Designing a minibinder against a Txe/YoeB toxin

A tryptophan on a strand is the landmark of this site, with a second tryptophan close by and lysine-bearing loops around them. The target is a Txe/YoeB family addiction module toxin from Lactobacillales, possibly a single domain of it, and the binder is a helical protein of 71 residues. All structures and outcomes here come from computation, and none has been checked at the bench.

Target sequence: MIFENKQDVLQLAPTFVLKQHRSVTKKDVPELIKRGLKDEYDEILEILRRKPTAHVRSNEQLKNYKGLKKAHSMRINGKERVVFTIDKVNQIVWIWSAFGHYNDN

Starting binder: SDALRRRAEAKVASADGSDEDRARRVSMVREYARRTGGNDEKLASLLRTLESSESDQWLPLLDFQLSEEVF

In silico complex, binder last:
């Protein structure tokens, strides 16, 4: 895996539209704000608008996240991750989770 | 529009699966059309999403679309 420079990604033009699951809007983002993590989340959004496949913030493919194929995650910090899927044909990134555990409990 | 709604319904009904799964997919397309007032742009976007994804992803994507709000 070749790591990419985050600042180079942020210089690209945005080409993807983001869609955010209601639970992320209503629950996860408010929780991120409470924990002082909104700036990190916003940076991930700008990365996703530009190159959601970029090898930054420990971007990795997840196996079988809630029945989704090819789900990916980027780390907000050591504990929290943004979980997303990519529709390259329609240039949409779907944001499924941004807070809480997605591991088996 | 009725034409776009019917195309989306036919698309999600066409895949293999239980009768229950097919009915659920069709029901979710109908509910999306109802909530959006049959808006052509939103229905065309839904149809493109279904067409770009495999049938086993349609239920999670439909659920997302019913829960999604513009942010």
């Amino acid at each position: 895996m070749i790591f990419e420079n985050k600042q180079d990604v942020l210089q690209l033009a945005p080409t993807f539209v983001l869609k955010q699951h209601r639970s992320v809007t209503k629950k996860d983002v408010p929780e991120l704000i409470k924990r002082g993590l909104k700036d990190e989340y916003d940076e991930i959004l700008e990365i996703l608008r530009r190159k959601p496949t970029a090898h930054v913030r420990s971007n990795e493919q997840l196996k079988n996240y809630k029945g989704l194929k090819k789900a990916h995650s980027m780390r907000i910090n050591g504990k929290e991750r943004v979980v997303f899927t990519i529709d390259k044909v329609n240039q949409i990134v779907w944001i499924w989770s941004a807070f809480g555990h997605y591991n088996d409990n | 529009s009725d034409a776009l709604r019917r195309r989306a319904e036919a698309k999600v009904a066409s895949a293999d699966g239980s009768d229950e799964d097919r009915a659920r997919r069709v029901s979710m397309v109908r509910e999306y059309a109802r909530r959006t007032g049959g808006n052509d742009e939103k229905l065309a976007s839904l149809l493109r999403t279904l067409e770009s994804s495999e049938s086993d992803q349609w239920l999670p994507l439909l659920d997302f679309q019913l829960s999604e709000e513009v942010f």

The binder approaches with helices 3 and 4, the loop between them and its C-terminal tail. The two tryptophans are the target's W94 and W96. Each variant is built from, and compared with, the best design so far, called the incumbent. All replacements are in the binder.

1. Q: Binder V26 in helix 2 has no steady target contact, while in helix 4 P60 rests on target L68 and W96, and E68 grazes target Q20. What does V26Q + P60L + E68L do? A: It is predicted to stabilize the complex greatly, and becomes the incumbent. L60 adds target G67 to proline's contacts, binder L68 lies against target K19, and Q26 stays out of contact. Binder S67 gains a hydrogen bond to the backbone of target R22, and V70 settles against that arginine, while F71 leaves target L18, K19 and Q20. Leucine probably offers more nonpolar surface and a more regular helix than proline, but this variant alone cannot divide the credit.

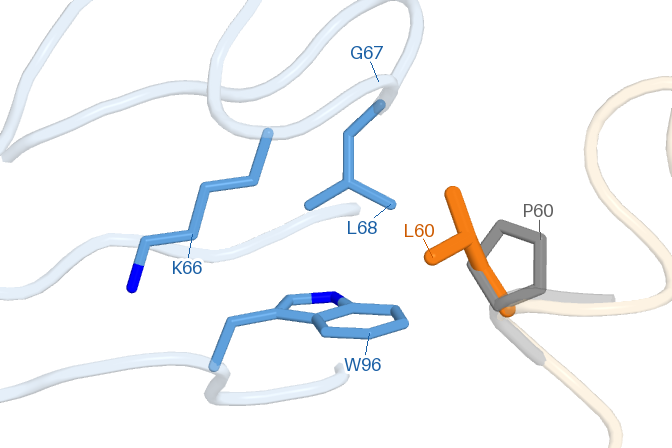
P60L beside target K66, G67, L68 and W96, with the old side chain in gray, the new one in orange and target residues in blue. In every panel, a dashed line is a polar contact in that particular model; the description keeps to bonds found in a majority of the models.

2. Q: The binder's terminal F71 now has no steady partner on the target. What follows from adding a hydroxyl with F71Y? A: A large destabilization is predicted, and the binder can no longer be placed with confidence. The incumbent's contacts do not explain this sensitivity.

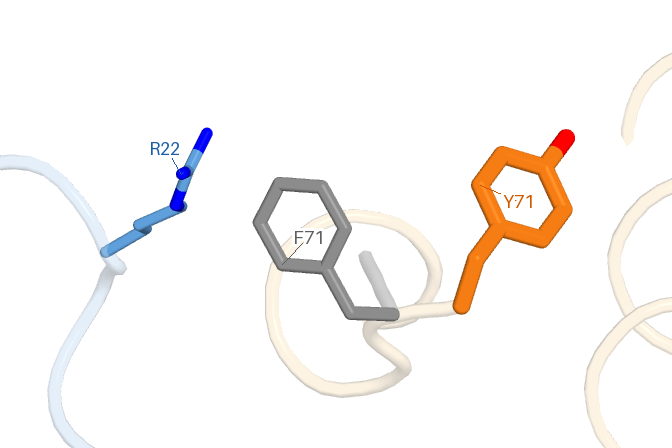
F71Y near target R22, with the variant laid onto the incumbent's pose.

3. Q: F64, in binder helix 4, touches target K19, Q20, H21, W94, I95 and W96. How does F64M compare? A: It is predicted to destabilize the complex severely. Methionine reaches only H21, W94 and W96. In helix 3, the hydrogen bonds to target D87 and N90 pass from S52 to T49, and R48 changes its hold on N90. A slender, flexible chain apparently cannot fill the space that a broad aromatic ring occupies.

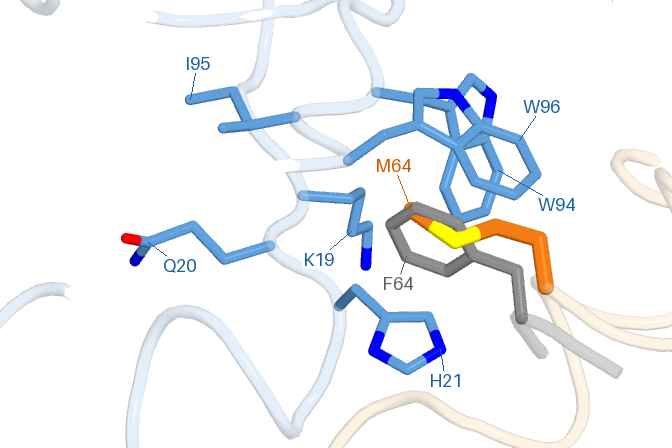
F64M among target K19, Q20, H21, W94, I95 and W96.

4. Q: Binder S52 hydrogen-bonds to target D87 and N90 and touches V89, binder L61 covers both tryptophans, and binder L68 meets target K19. What about S52N + L61H + L68Q? A: The modelled complex is far less stable, with no reliable docking position. Two leucines turn polar and a small hydrogen-bonding residue grows. Any of these could be responsible.

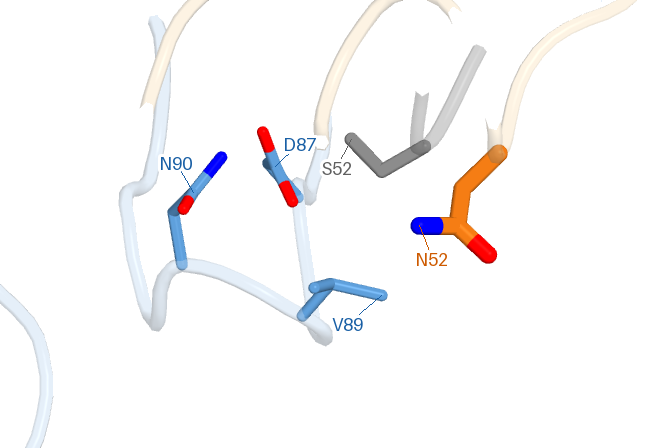
S52N beside target D87, V89 and N90.

5. Q: D56, early in binder helix 4, lies against target K69 and forms a salt bridge with it. What happens when D56E keeps the charge and adds a methylene? A: The prediction is a strongly destabilized complex. The salt bridge survives, but the close packing against K69 goes and the binder shifts. Reach seems to matter here as well as charge.

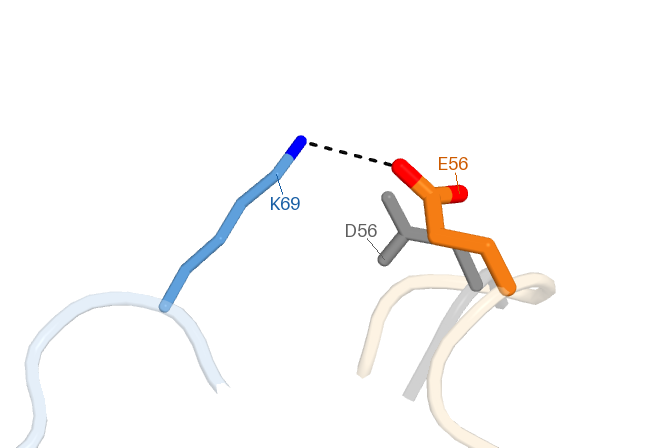
D56E next to target K69.

6. Q: K11 in binder helix 1 makes no steady target contact. Binder L60 sits on target G67, L68 and W96, and binder L68 on target K19. Where does K11R + L60E + L68E lead? A: To a large predicted loss of stability and an uncertain binding position. A carboxylate at 60 would face a leucine and a tryptophan with little to repay its loss of water. That is a plausible cause, though the replacements are not separated.

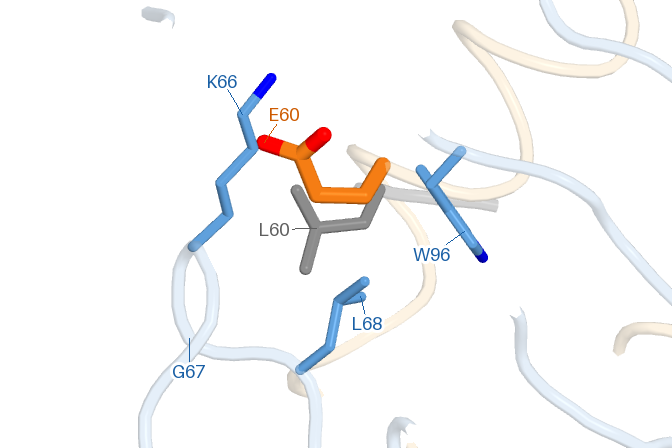
L60E facing target K66, G67, L68 and W96.

7. Q: Binder T49 in helix 3 touches target W94. Q57 in helix 4 lies along target K69 and hydrogen-bonds to the backbone of G67 and K69, and L60 covers target G67, L68 and W96. What is the effect of T49S + Q57N + L60P? A: The set is predicted to destabilize the complex heavily, leaving no dependable pose. Each side chain loses a carbon, and proline also removes a backbone hydrogen-bond donor from the helix. Poorer packing and a strained helix may both contribute.

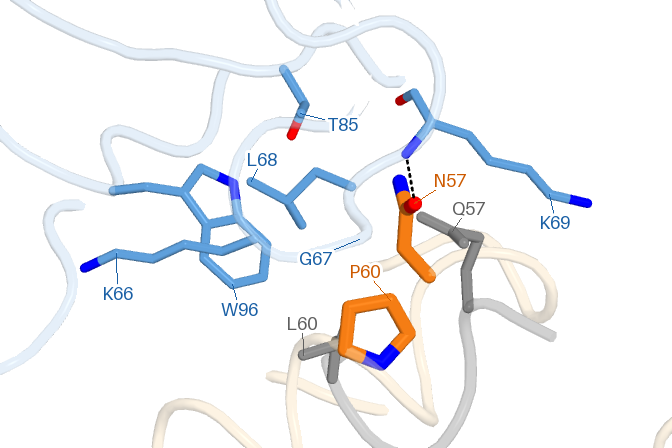
L60P and Q57N near target K66, G67, L68, K69, T85 and W96.

8. Q: Binder F71 still lacks a steady target contact. How does the nonpolar replacement F71L fare? A: Predicted stability drops sharply, and the binder's placement becomes doubtful. Both tyrosine and leucine fare badly here, for no reason visible in the contacts.

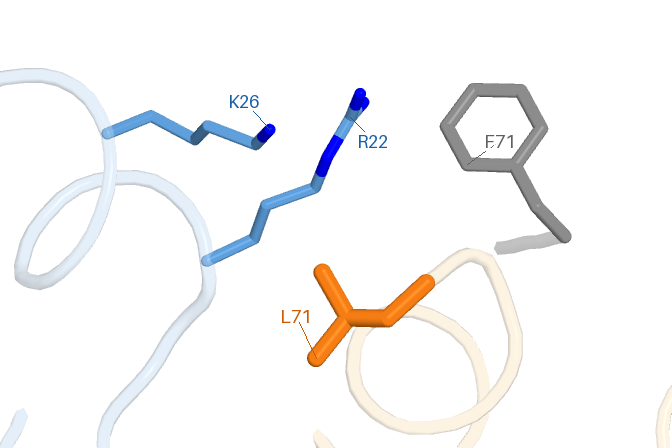
F71L near target R22 and K26, with the variant superimposed on the incumbent's pose.

9. Q: Binder E54, in the loop before helix 4, and D56 both form salt bridges with target K69. F64 lies between target K19 to H21 and W94 to W96. What comes of E54Y + D56E + F64L? A: The complex is predicted to be greatly destabilized, and no convincing arrangement emerges. D56E is already costly alone. Losing the charge at 54 and the ring at 64 may add to the damage, but their shares are unknown.

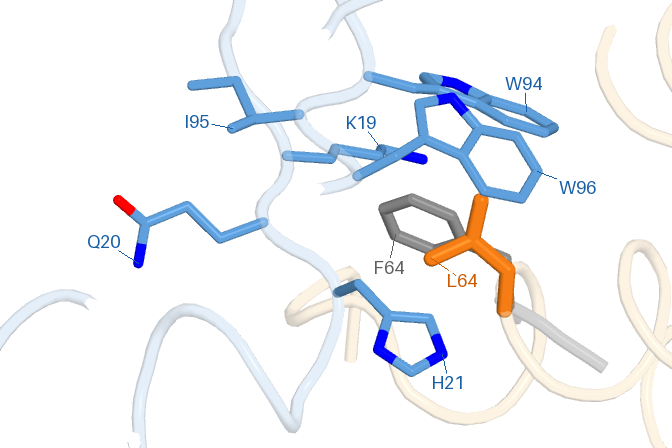
F64L amid target K19, Q20, H21, W94, I95 and W96.

10. Q: Binder L60 contacts target G67, L68 and W96. What if L60P alone restores the starting residue? A: This is predicted to destabilize the complex by a wide margin, and the pose becomes unreliable. The incumbent therefore depends on its leucine, probably for both nonpolar reach and helix geometry. That supports a role for P60L in variant 1 without showing that its companions did nothing.

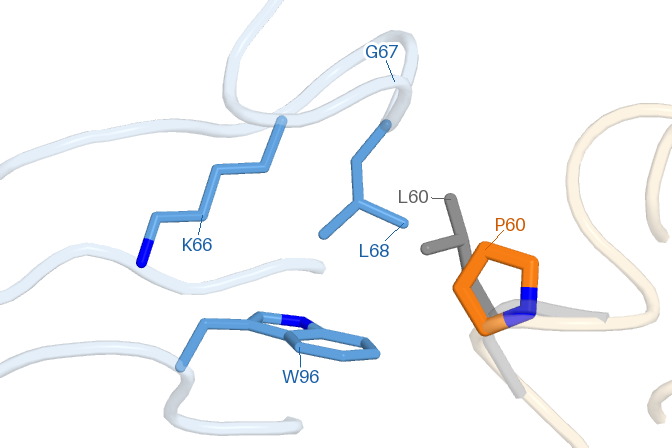
L60P alongside target K66, G67, L68 and W96.

11. Q: V70, in the binder's tail, leans on target R22. What does V70Q bring? A: It brings a steep fall in predicted stability, with no well-defined pose. Arginine has a hydrocarbon stem as well as a charged tip, and a compact nonpolar neighbor may suit it better than a flexible amide.

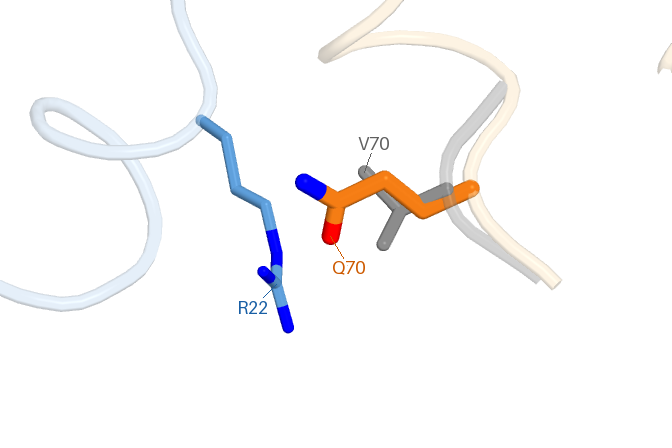
V70Q by target R22, with the variant overlaid on the incumbent's pose.

12. Q: Binder K11 has no steady target partner, S52 hydrogen-bonds to target D87 and N90, and Q57 to the backbone of target G67 and K69. How does K11F + S52G + Q57N turn out? A: The calculation points to a much less stable complex. F11 makes no steady contact, and G52 only brushes D87 and N90. N57 touches target L68 and K69 and keeps the bond to K69, but loses the one to G67. Binder E54 moves its salt bridge from target K69 to K70, while binder L60 and S67 lose their packing on target G67 and H21, respectively. The missing hydrogen bonds are a likely cause, though no replacement is isolated.

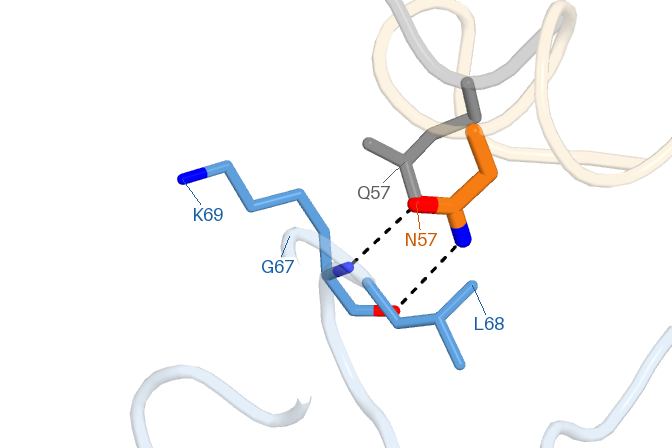
Q57N against target G67, L68 and K69.

13. Q: Binder L60 lies on the patch formed by target G67, L68 and W96. What is the result of L60R? A: Arginine is predicted to destabilize the complex drastically, and the binder finds no clear seat. It is a good helix former, so helix preference alone is unlikely to explain leucine's advantage. The patch seems to favor a nonpolar side chain, and nearby target lysines may repel a positive charge.

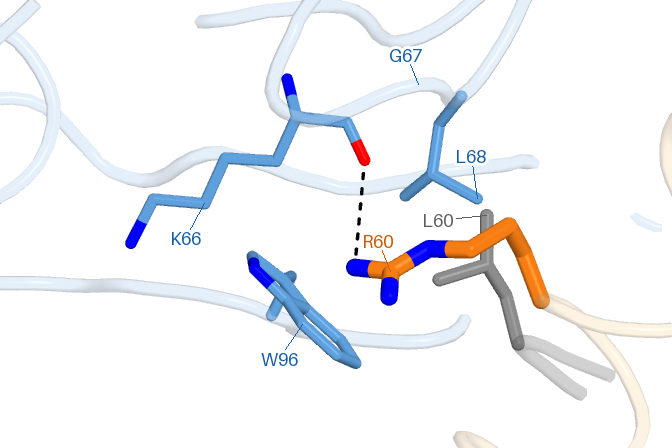
L60R near target K66, G67, L68 and W96.

14. Q: Q65, in binder helix 4, rests against target W94. What happens when Q65W brings one tryptophan up to another? A: A major destabilization is predicted. W65 still touches W94 and gains no new partner. The contacts give no clear cause, although a bulky, rigid ring may be hard to accommodate here.

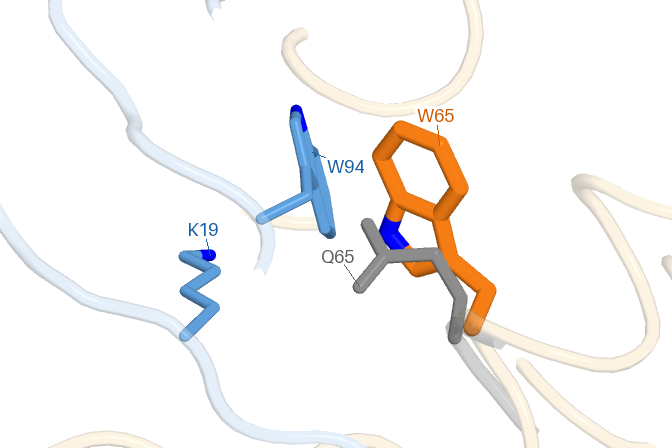
Q65W with target K19 and W94.

15. Q: Binder S52, in helix 3, hydrogen-bonds to target D87 and N90 beside V89. Histidine can also form hydrogen bonds, so how does S52H perform? A: The computed complex is much weaker, and its geometry is unresolved. The ring is probably too large for this turn of the target. Together with the asparagine and glycine variants, this suggests a need for a group that is both small and polar.

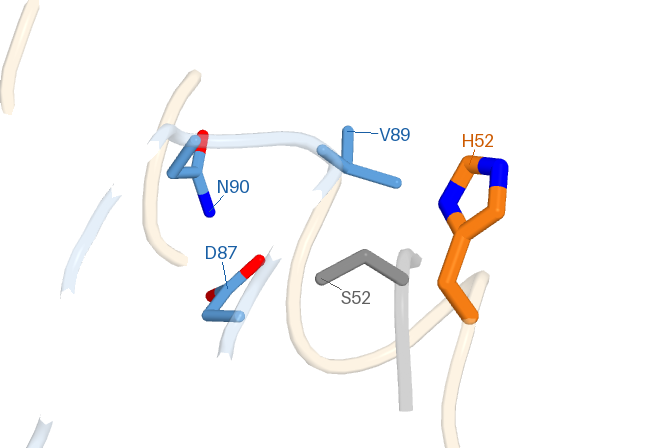
S52H beside target D87, V89 and N90.

16. Q: Binder L60 touches target G67, L68 and W96, Q65 touches target W94, and binder L68 touches target K19. What should we expect from L60H + Q65D + L68E? A: The combination is predicted to destabilize the complex profoundly, with no trustworthy placement of the binder. Any benefit from acids near target K19 is evidently not enough. Making this face of helix 4 more polar probably spoils its packing, but no single replacement can be blamed.

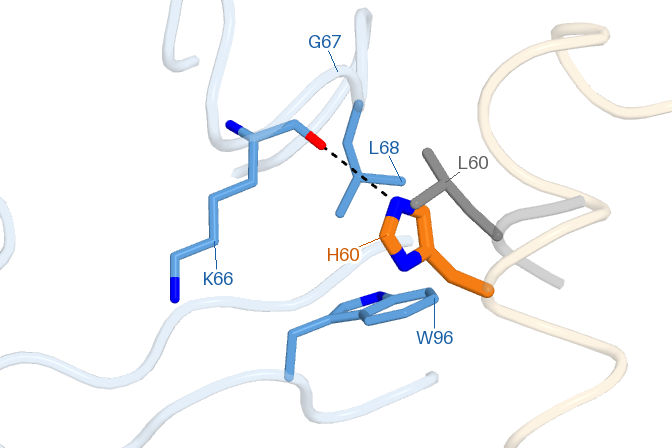
L60H facing target K66, G67, L68 and W96.

17. Q: S67, late in binder helix 4, sits against target H21 and hydrogen-bonds to the backbone of R22. What does the extra methyl of S67T do? A: Predicted stability suffers badly, and the docking becomes uncertain. Threonine keeps the hydroxyl, but its branch may crowd the target backbone or disturb the end of the helix.

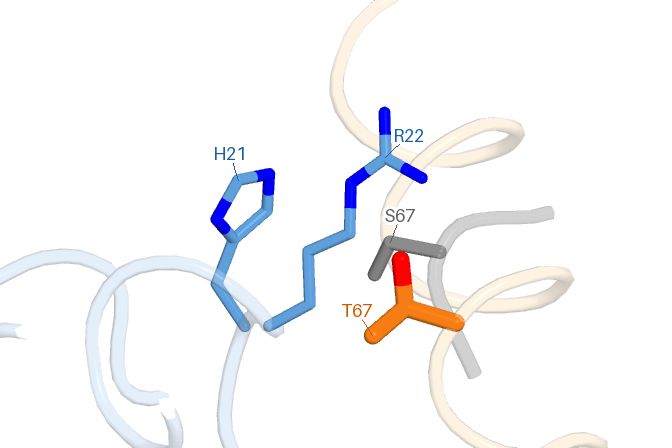
S67T next to target H21 and R22.

18. Q: Binder T49, in helix 3, touches target W94. How does T49I, which exchanges a hydroxyl for an ethyl group, compare? A: It is predicted to stabilize the complex, and this variant becomes the incumbent. I49 keeps W94 and also reaches target I92, while binder Q65 gains a hydrogen bond to target K19. The larger nonpolar side chain probably covers this hydrophobic stretch of strand more fully.

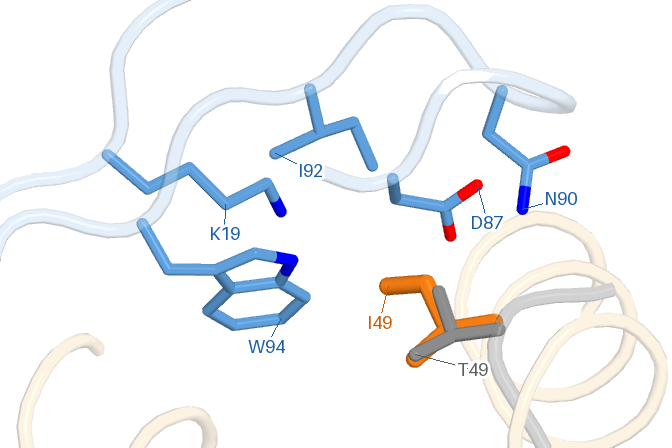
T49I among target K19, D87, N90, I92 and W94.

19. Q: Binder Q65 now hydrogen-bonds to target K19 as well as touching W94. What is the consequence of Q65M? A: The predicted complex is more stable, so the replacement joins T49I in the incumbent. M65 keeps the W94 contact and gives up the hydrogen bond. A flexible nonpolar chain may fit the indole better than either a polar amide or a rigid tryptophan, and an exposed hydrogen bond may be worth little against competing water.

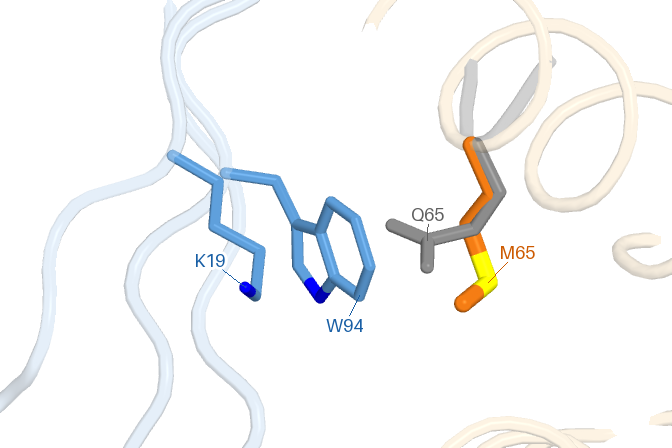
Q65M with target K19 and W94.

The best design overall is variant 19, which carries V26Q + T49I + P60L + Q65M + E68L. It is predicted to form a far more stable complex than the starting binder, and its interface is modelled with confidence.

Final binder: SDALRRRAEAKVASADGSDEDRARRQSMVREYARRTGGNDEKLASLLRILESSESDQWLLLLDFMLSLEVF

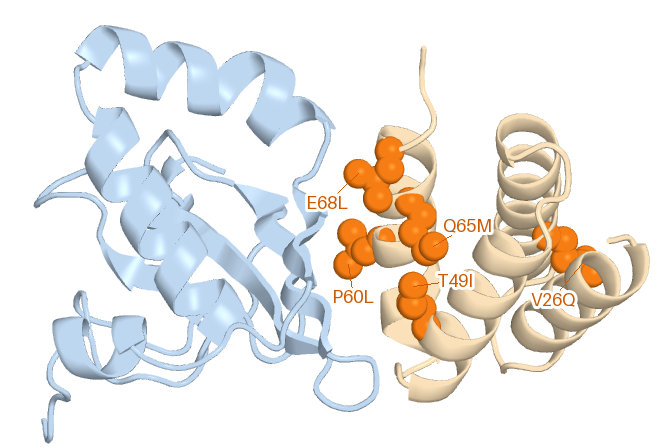
The whole final complex, with the target in pale blue, the binder in pale orange and the side chains that differ from the start as orange spheres.

What, then, does this target want from a binder? The predictions favor a nonpolar core over target I92, W94 and W96: isoleucine at binder position 49, leucine at 60, phenylalanine at 64 and methionine at 65. Binder L61 and L68 extend that surface, though neither is varied alone, and V70 covers target R22.

Around the core, the predictions favor polar groups of the right length. Binder S52 meets target D87 and N90, S67 meets the backbone of target R22, and Q57 meets the backbone of target G67 and K69. Binder E54 and D56 pair with target K69, and the backbone of R48 bonds to target N90.

They argue against proline or charge at binder position 60, losing the ring at 64, tryptophan at 65, an amide at 70, and enlarging S52, D56 or S67. They also favor keeping F71, although its contacts do not say why.